Engineer: What is the target, and where does the binder sit?

Analyst: The target is isopentenyl-diphosphate delta-isomerase from Leadbetterella byssophila. The site spans a largely hydrophobic patch of strands and the neighbouring helices, with acidic loops at its edge. All structures and binding outcomes here come from computation rather than measurement.

Engineer: The target sequence is: MIPLVDEEGTVRGFAEKMEVHRKGLLHLAFSVLIFNEEGEMLIHKRADEKYHSAGLWTNACCGHPYPEESLIQAAERRLEEEMGFKCELSPAFQFTYQTVLENGLIENEVDQVFVGTFNGLISPDPTEVSAYKWIPLDALLEQVKDEPNRFTFWFKKILSHQYGSHGQ

The starting minibinder, 88 residues long, is: MDEEARKVIEIMMGFEEEEVEKPPLFNGYWLMNYQAKLRKIAKKTGDEKLLESAEELKAIVKEFIEAKNGDVKEFLEQVRGVLRRYMQ

Predicted structure:
Amino acid sequence: MIPLVDEEGTVRGFAEKMEVHRKGLLHLAFSVLIFNEEGEMLIHKRADEKYHSAGLWTNACCGHPYPEESLIQAAERRLEEEMGFKCELSPAFQFTYQTVLENGLIENEVDQVFVGTFNGLISPDPTEVSAYKWIPLDALLEQVKDEPNRFTFWFKKILSHQYGSHGQ
Amino acid sequence: MDEEARKVIEIMMGFEEEEVEKPPLFNGYWLMNYQAKLRKIAKKTGDEKLLESAEELKAIVKEFIEAKNGDVKEFLEQVRGVLRRYMQ
């Protein structure tokens, strides 16, 4: 069950994950950006078995809260499940986006972005993550500009929202 | 001065207050990225003064990121202060 929201971000109900994406219902989501002490961002390649956007590069983790979870609780839970670590997360910004996925499903999300710092060992779940790396921010923006089809839609929206003005 | 280092320093010196009023961690992570580039350049070129400056910047940026609510103007002034001392 995924929390449905209105355009103001107020929870209006819940629906099953497949119904939400089949109908393009506006719902809550989160994204997590993780940096190390060198200022590199953690990105991962989605496993080939992922239901959508398989094999694309994206931020550290993302997902939906359970009905009983706050967004930060959900973000912390999924970070540990997907990437194998915990760290302190801070809210950064929120945005809304809609896109049609490659399998005909629709993402229509109010996405809360969290940021955190981590310098330890990454232990990703291989059923969800096929590869990962730390990448300098300027190199990342350059790769997204040059090869945008290698990255998830929402990750490109996040990067254009917060980092595009420093493009050198 | 190495040309790549000059360009990085100019970028760091040019961070504006309005750019910093976005979430505080935004500028911390960019400046962490840039100080790491200066440290790499310093090691490559043997510029020990630049290396010392990059290490000082790393500490300043790390403290700002860890504080999560630090004064952004004060932070940028600290960064600029280090760079000005290097350029003297």

How does E19I+W30D compare with this starting point?

Analyst: Glu19, in the binder's second helix, rests against target His166, while Trp30, in the third, lies against target Leu137, Asp138, Leu141 and Tyr163. With both mutated, predicted affinity is far lower. The design has no reliable placement, so its contacts are unknown. Putting a carboxylate beside leucines and an aspartate is plausibly costly, though the two mutations cannot be separated.

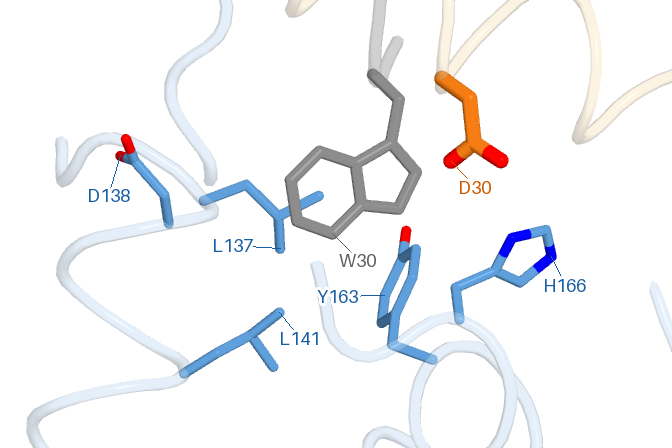
Binder mutation W30D, with the old side chain gray, the new one orange, and target Leu137, Asp138, Leu141 and Tyr163 blue. Throughout, dashed lines are the polar contacts of just the one model drawn; some don't hold up in repeat predictions, and the text doesn't count them.

Engineer: What about F15L+K37H?

Analyst: Binder Phe15, in a loop, touches target His166, and Lys37, in the third helix, forms a salt bridge with target Asp138. The pair is predicted to diminish binding greatly. Again the binding geometry is uncertain. A mostly neutral histidine would be a poor partner for the charge, and leucine offers no aromatic face, so either could contribute.

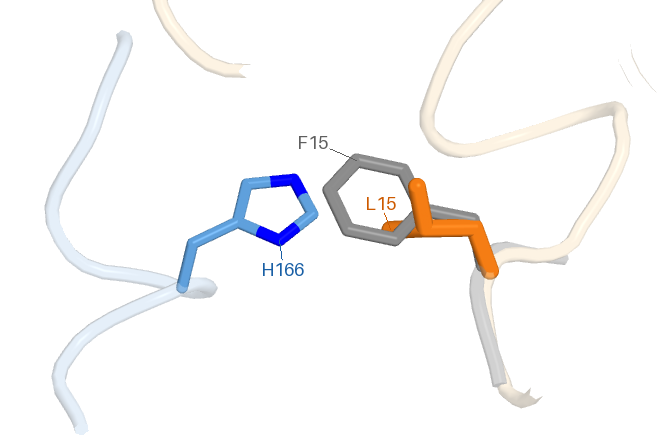
Binder mutation F15L near target His166, with the variant overlaid on the earlier design's pose.

Engineer: What does P23L do?

Analyst: Pro23 sits in a binder loop against target Ala92. The modelled interaction gets much stronger, and this becomes the working design, the baseline for further mutations. Leu23 reaches target Phe93 and His161, suggesting that a longer hydrophobic side chain fills this spot better. Other contacts shift too: binder Phe26 gains target His161 and Trp30 gains target Gln162, while binder Phe15 leaves target His166.

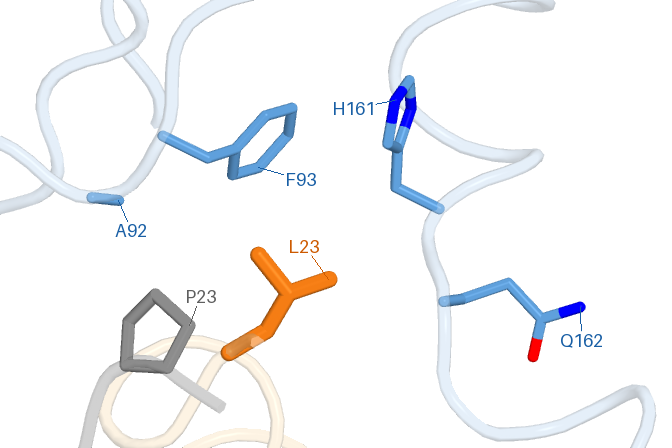
Binder mutation P23L beside target Ala92, Phe93, His161 and Gln162.

Engineer: And adding E19Y?

Analyst: In the working design, binder Glu19 lies against target Tyr163. Predicted affinity is about the same with tyrosine, so the mutation is not kept. The ring retains that contact and adds target His166, apparently with little net benefit.

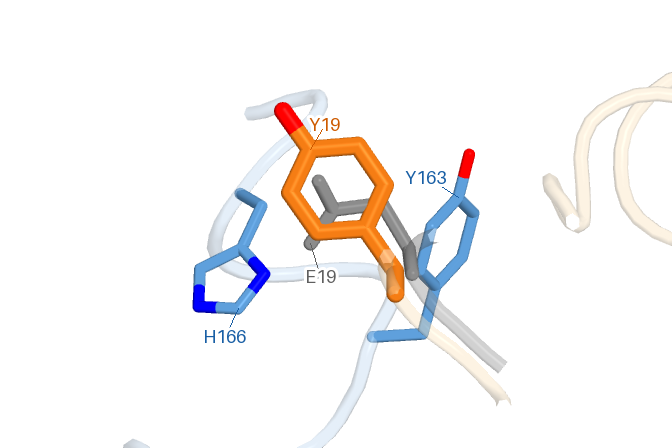
Binder mutation E19Y near target Tyr163 and His166.

Engineer: How does E16V+W30N fare?

Analyst: Glu16, in a binder loop, has a backbone hydrogen bond with target Tyr163, and binder Trp30 covers target Leu137, Asp138, Leu141 and Gln162. The modelled interaction gets much weaker, with no dependable bound arrangement. Both designs that make position 30 small and polar suffer, which hints that the leucines need a broad nonpolar partner, but each carries another mutation.

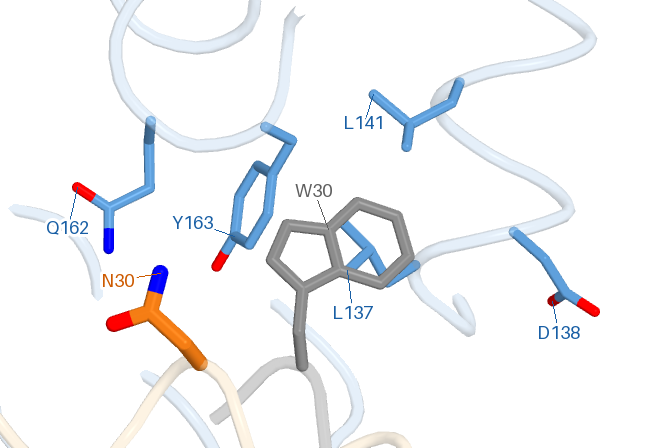
Binder mutation W30N among target Leu137, Asp138, Leu141, Gln162 and Tyr163.

Engineer: What happens with R39Y?

Analyst: Arg39, in the binder's third helix, makes a salt bridge with target Glu38. Predicted binding is essentially unchanged, and arginine stays. Tyrosine finds no lasting contact, and binder Lys58 also loses its bridge to Glu38, while binder Asn27 gains a hydrogen bond to the backbone of target Tyr163. Those bridges may be worth little, as is common for charges exposed to water.

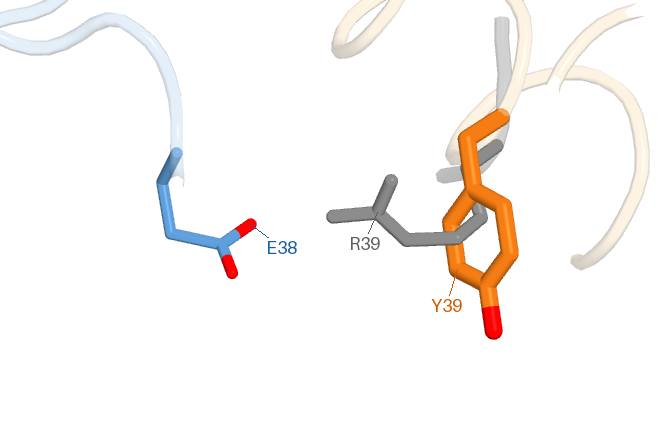
Binder mutation R39Y beside target Glu38.

Engineer: What about E19F?

Analyst: This again replaces the binder glutamate that touches target Tyr163. The modelled interaction holds roughly level, so Glu19 remains. Phenylalanine spreads over target Gln162, Gly164, Ser165 and His166, and binder Phe15 and Glu16 pick up target Gly164. Neither aromatic residue at position 19 turns added contact into a predicted gain, perhaps because this stretch near the target's end is flexible.

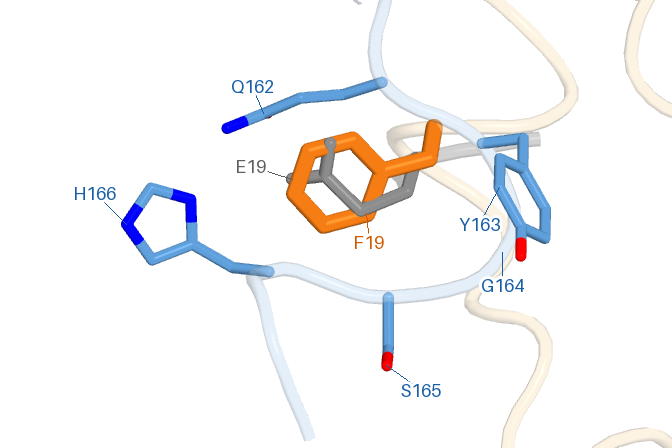
Binder mutation E19F along target residues Gln162 to His166.

Engineer: What does N33H change?

Analyst: Asn33, in the binder's third helix, touches target Leu137 and hydrogen-bonds to its backbone. Histidine is predicted to boost binding, and it joins P23L in the working design. It lies against target Gly39, Pro136, Leu137 and Asp138, with hydrogen bonds to the Gly39 backbone and to Asp138. A ring with two nitrogens probably suits this spot by linking polar groups while filling the space between them. Binder Phe15 also regains target His166.

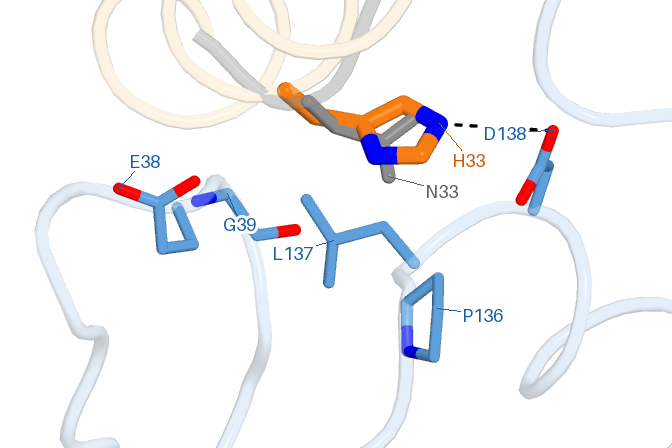
Binder mutation N33H among target Glu38, Gly39, Pro136, Leu137 and Asp138.

Engineer: How about F15N+N27F?

Analyst: Binder Phe15 rests on target His166, and Asn27, in the third helix, on target Tyr163. Predicted affinity is much lower. Neither replacement holds a steady contact, and binder His33 loses its hydrogen bond to target Gly39. Binder Phe26 gains contacts, but they seem not to make up for these losses.

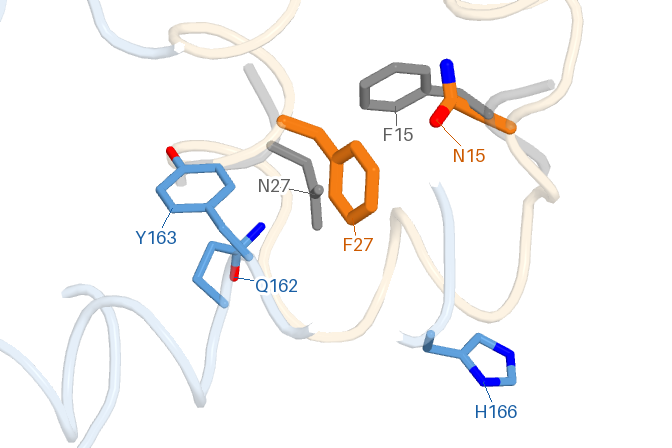
Binder mutations F15N+N27F near target Gln162, Tyr163 and His166.

Engineer: And L25N+Y29V?

Analyst: Both sit in the binder's third helix. Leu25 touches target Val115, while Tyr29 lies on target Phe35 and Val115 and hydrogen-bonds to target Thr117. Together the mutations make the modelled interaction far weaker. Asn25 bonds to target Ser90 instead, Val29 keeps only Phe35, and binder Leu23 loses target Phe93. Poorer coverage of the hydrophobic strands is a likely cause, though each mutation's share is unknown.

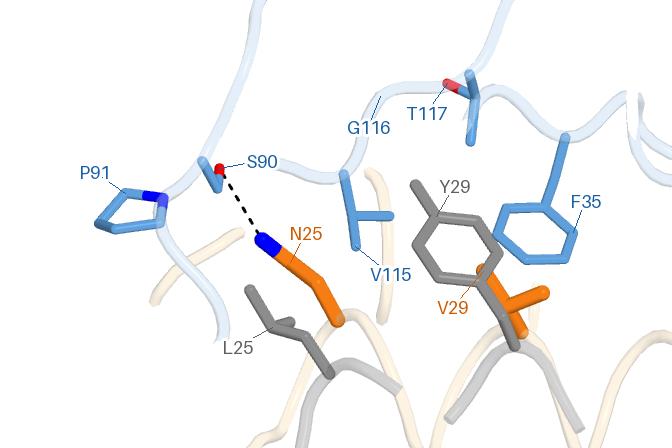
Binder mutations L25N+Y29V facing target Phe35, Ser90, Val115 and Thr117.

Engineer: What comes of L23N+H33Q?

Analyst: Binder Leu23 contacts target Phe93 and His161, and binder His33 spans target Gly39 and Pro136 through Asp138. This design is predicted to diminish binding. Asn23 keeps only Phe93. Gln33 hydrogen-bonds to the backbone of target Leu137 and Asp138 but no longer to Gly39. Either the reduced nonpolar contact or the altered bonding could be responsible.

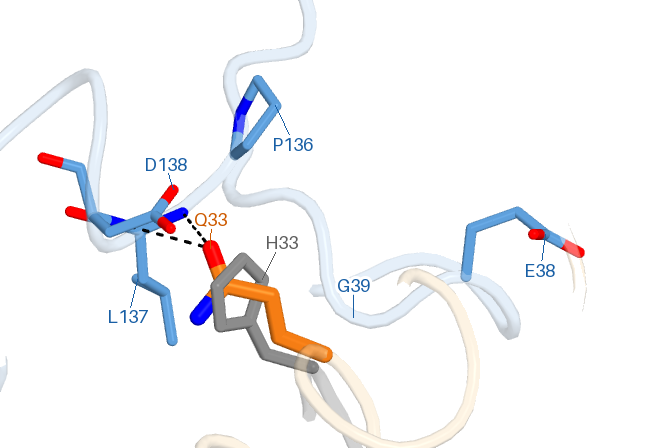
Binder mutation H33Q beside target Gly39, Pro136, Leu137 and Asp138.

Engineer: What about F15R+K68E?

Analyst: These are binder loop positions, with Phe15 against target His166 and Lys68 against target Ser90. Predicted affinity falls sharply. Arg15 moves to target Tyr163, and Glu68 hydrogen-bonds to Ser90 but sits close to target Glu88. Repulsion between the glutamates may matter, as may losing the phenylalanine. Every design replacing Phe15 fares poorly, though none changes it alone.

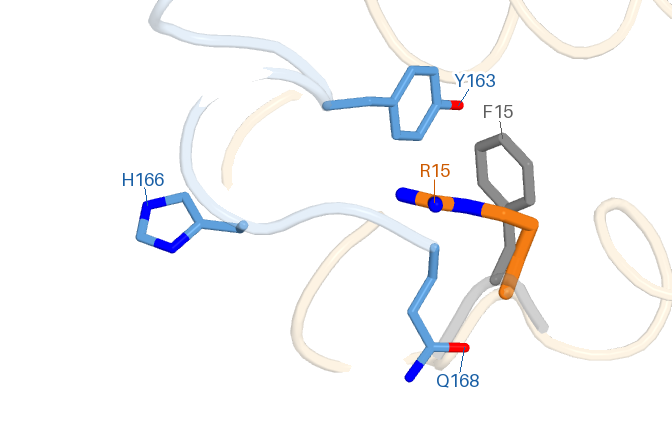
Binder mutation F15R near target Tyr163, His166 and Gln168.

Engineer: How does F26L+R39K do?

Analyst: Phe26, in the binder's third helix, contacts target Leu33, Phe35, Phe93, His161 and Gln162, and binder Arg39 pairs with target Glu38. The modelled interaction gets stronger, so both mutations enter the working design. Leu26 keeps Phe35, Phe93 and Gln162, Lys39 has no stable partner, and binder Met32 gains target Glu37. The contacts do not readily explain the gain. Leucine might fit more comfortably, but neither mutation can be credited alone.

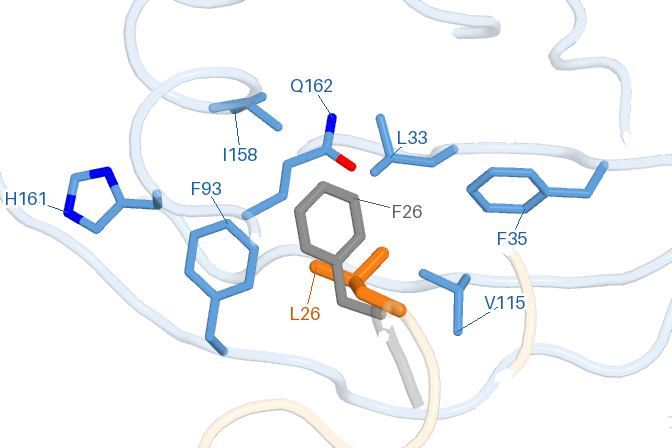
Binder mutation F26L among target Leu33, Phe35, Phe93, His161 and Gln162.

Engineer: What does H33N do in this setting?

Analyst: It restores the binder's original asparagine in place of the histidine bonded to target Gly39 and Asp138. Predicted affinity is lower. Asn33 falls back to touching target Leu137 and bonding to its backbone. This single reversal mirrors the earlier result and supports the idea that histidine's wider reach is useful.

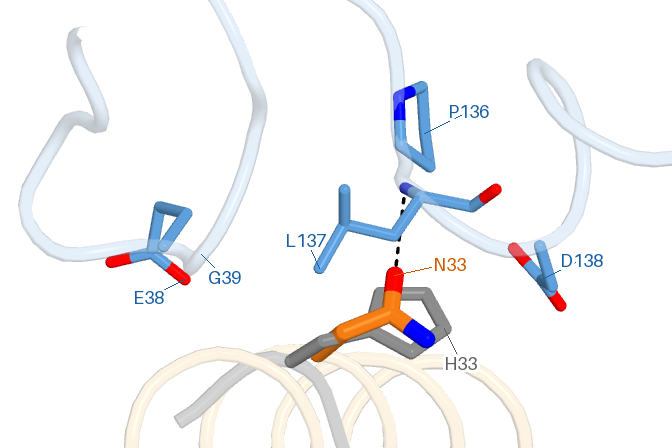
Binder mutation H33N near target Gly39, Pro136, Leu137 and Asp138.

Engineer: And L25V+L26I?

Analyst: Binder Leu25 meets target Val115, and binder Leu26 meets target Phe35, Phe93 and Gln162. The change is predicted to diminish binding substantially. Val25 still reaches Val115, but Ile26 only grazes target Leu33, Phe35, Val115 and Gln162. Binder Tyr29 loses Val115, and binder His33 loses its bond to target Gly39. Both new side chains branch close to the backbone, which may suit the helix and this surface less well despite their similar hydrophobicity.

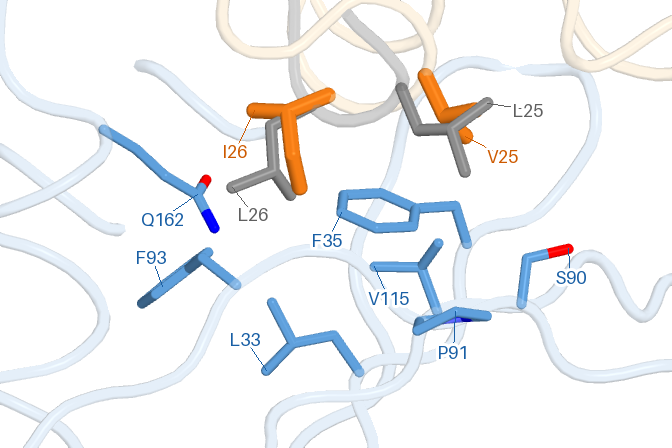
Binder mutations L25V+L26I facing target Leu33, Phe35, Phe93, Val115 and Gln162.

Engineer: Which design comes out best overall?

Analyst: The one carrying P23L+F26L+N33H+R39K, whose predicted affinity is far higher than the starting design's and whose interface is modelled with confidence. Its sequence is: MDEEARKVIEIMMGFEEEEVEKLPLLNGYWLMHYQAKLKKIAKKTGDEKLLESAEELKAIVKEFIEAKNGDVKEFLEQVRGVLRRYMQ

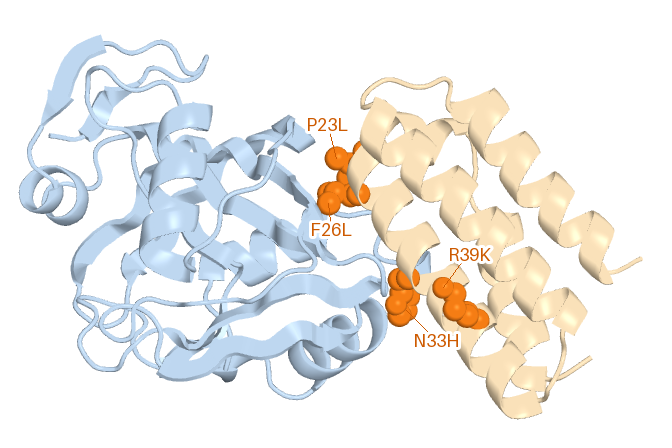
The final complex, with the target pale blue, the binder pale orange and side chains that differ from the start as orange spheres.

Engineer: What does this target want from a binder?

Analyst: The predictions favor an interface built on the binder's third helix and the loop before it. Leucines at binder positions 23, 25 and 26 cover target Phe35, Phe93 and Val115. Binder Tyr29 adds a ring and a hydrogen bond to target Thr117, and binder Trp30 covers target Leu137 and Leu141. Binder His33 links target Gly39 and Asp138. The evidence is cleanest for Leu23 and His33, which are each isolated by single mutations.

Around that core, the favored design keeps binder Phe15 against target His166, binder Lys37 paired with target Asp138, and binder Lys58 and Lys62 paired with target Glu37. Aromatic residues at binder positions 19 and 39 bring no predicted benefit. With the caution that the evidence comes from paired mutations, the predictions argue against small or polar replacements in the hydrophobic core, valine and isoleucine at positions 25 and 26, removing Phe15, and placing negative charge beside the target's acidic residues.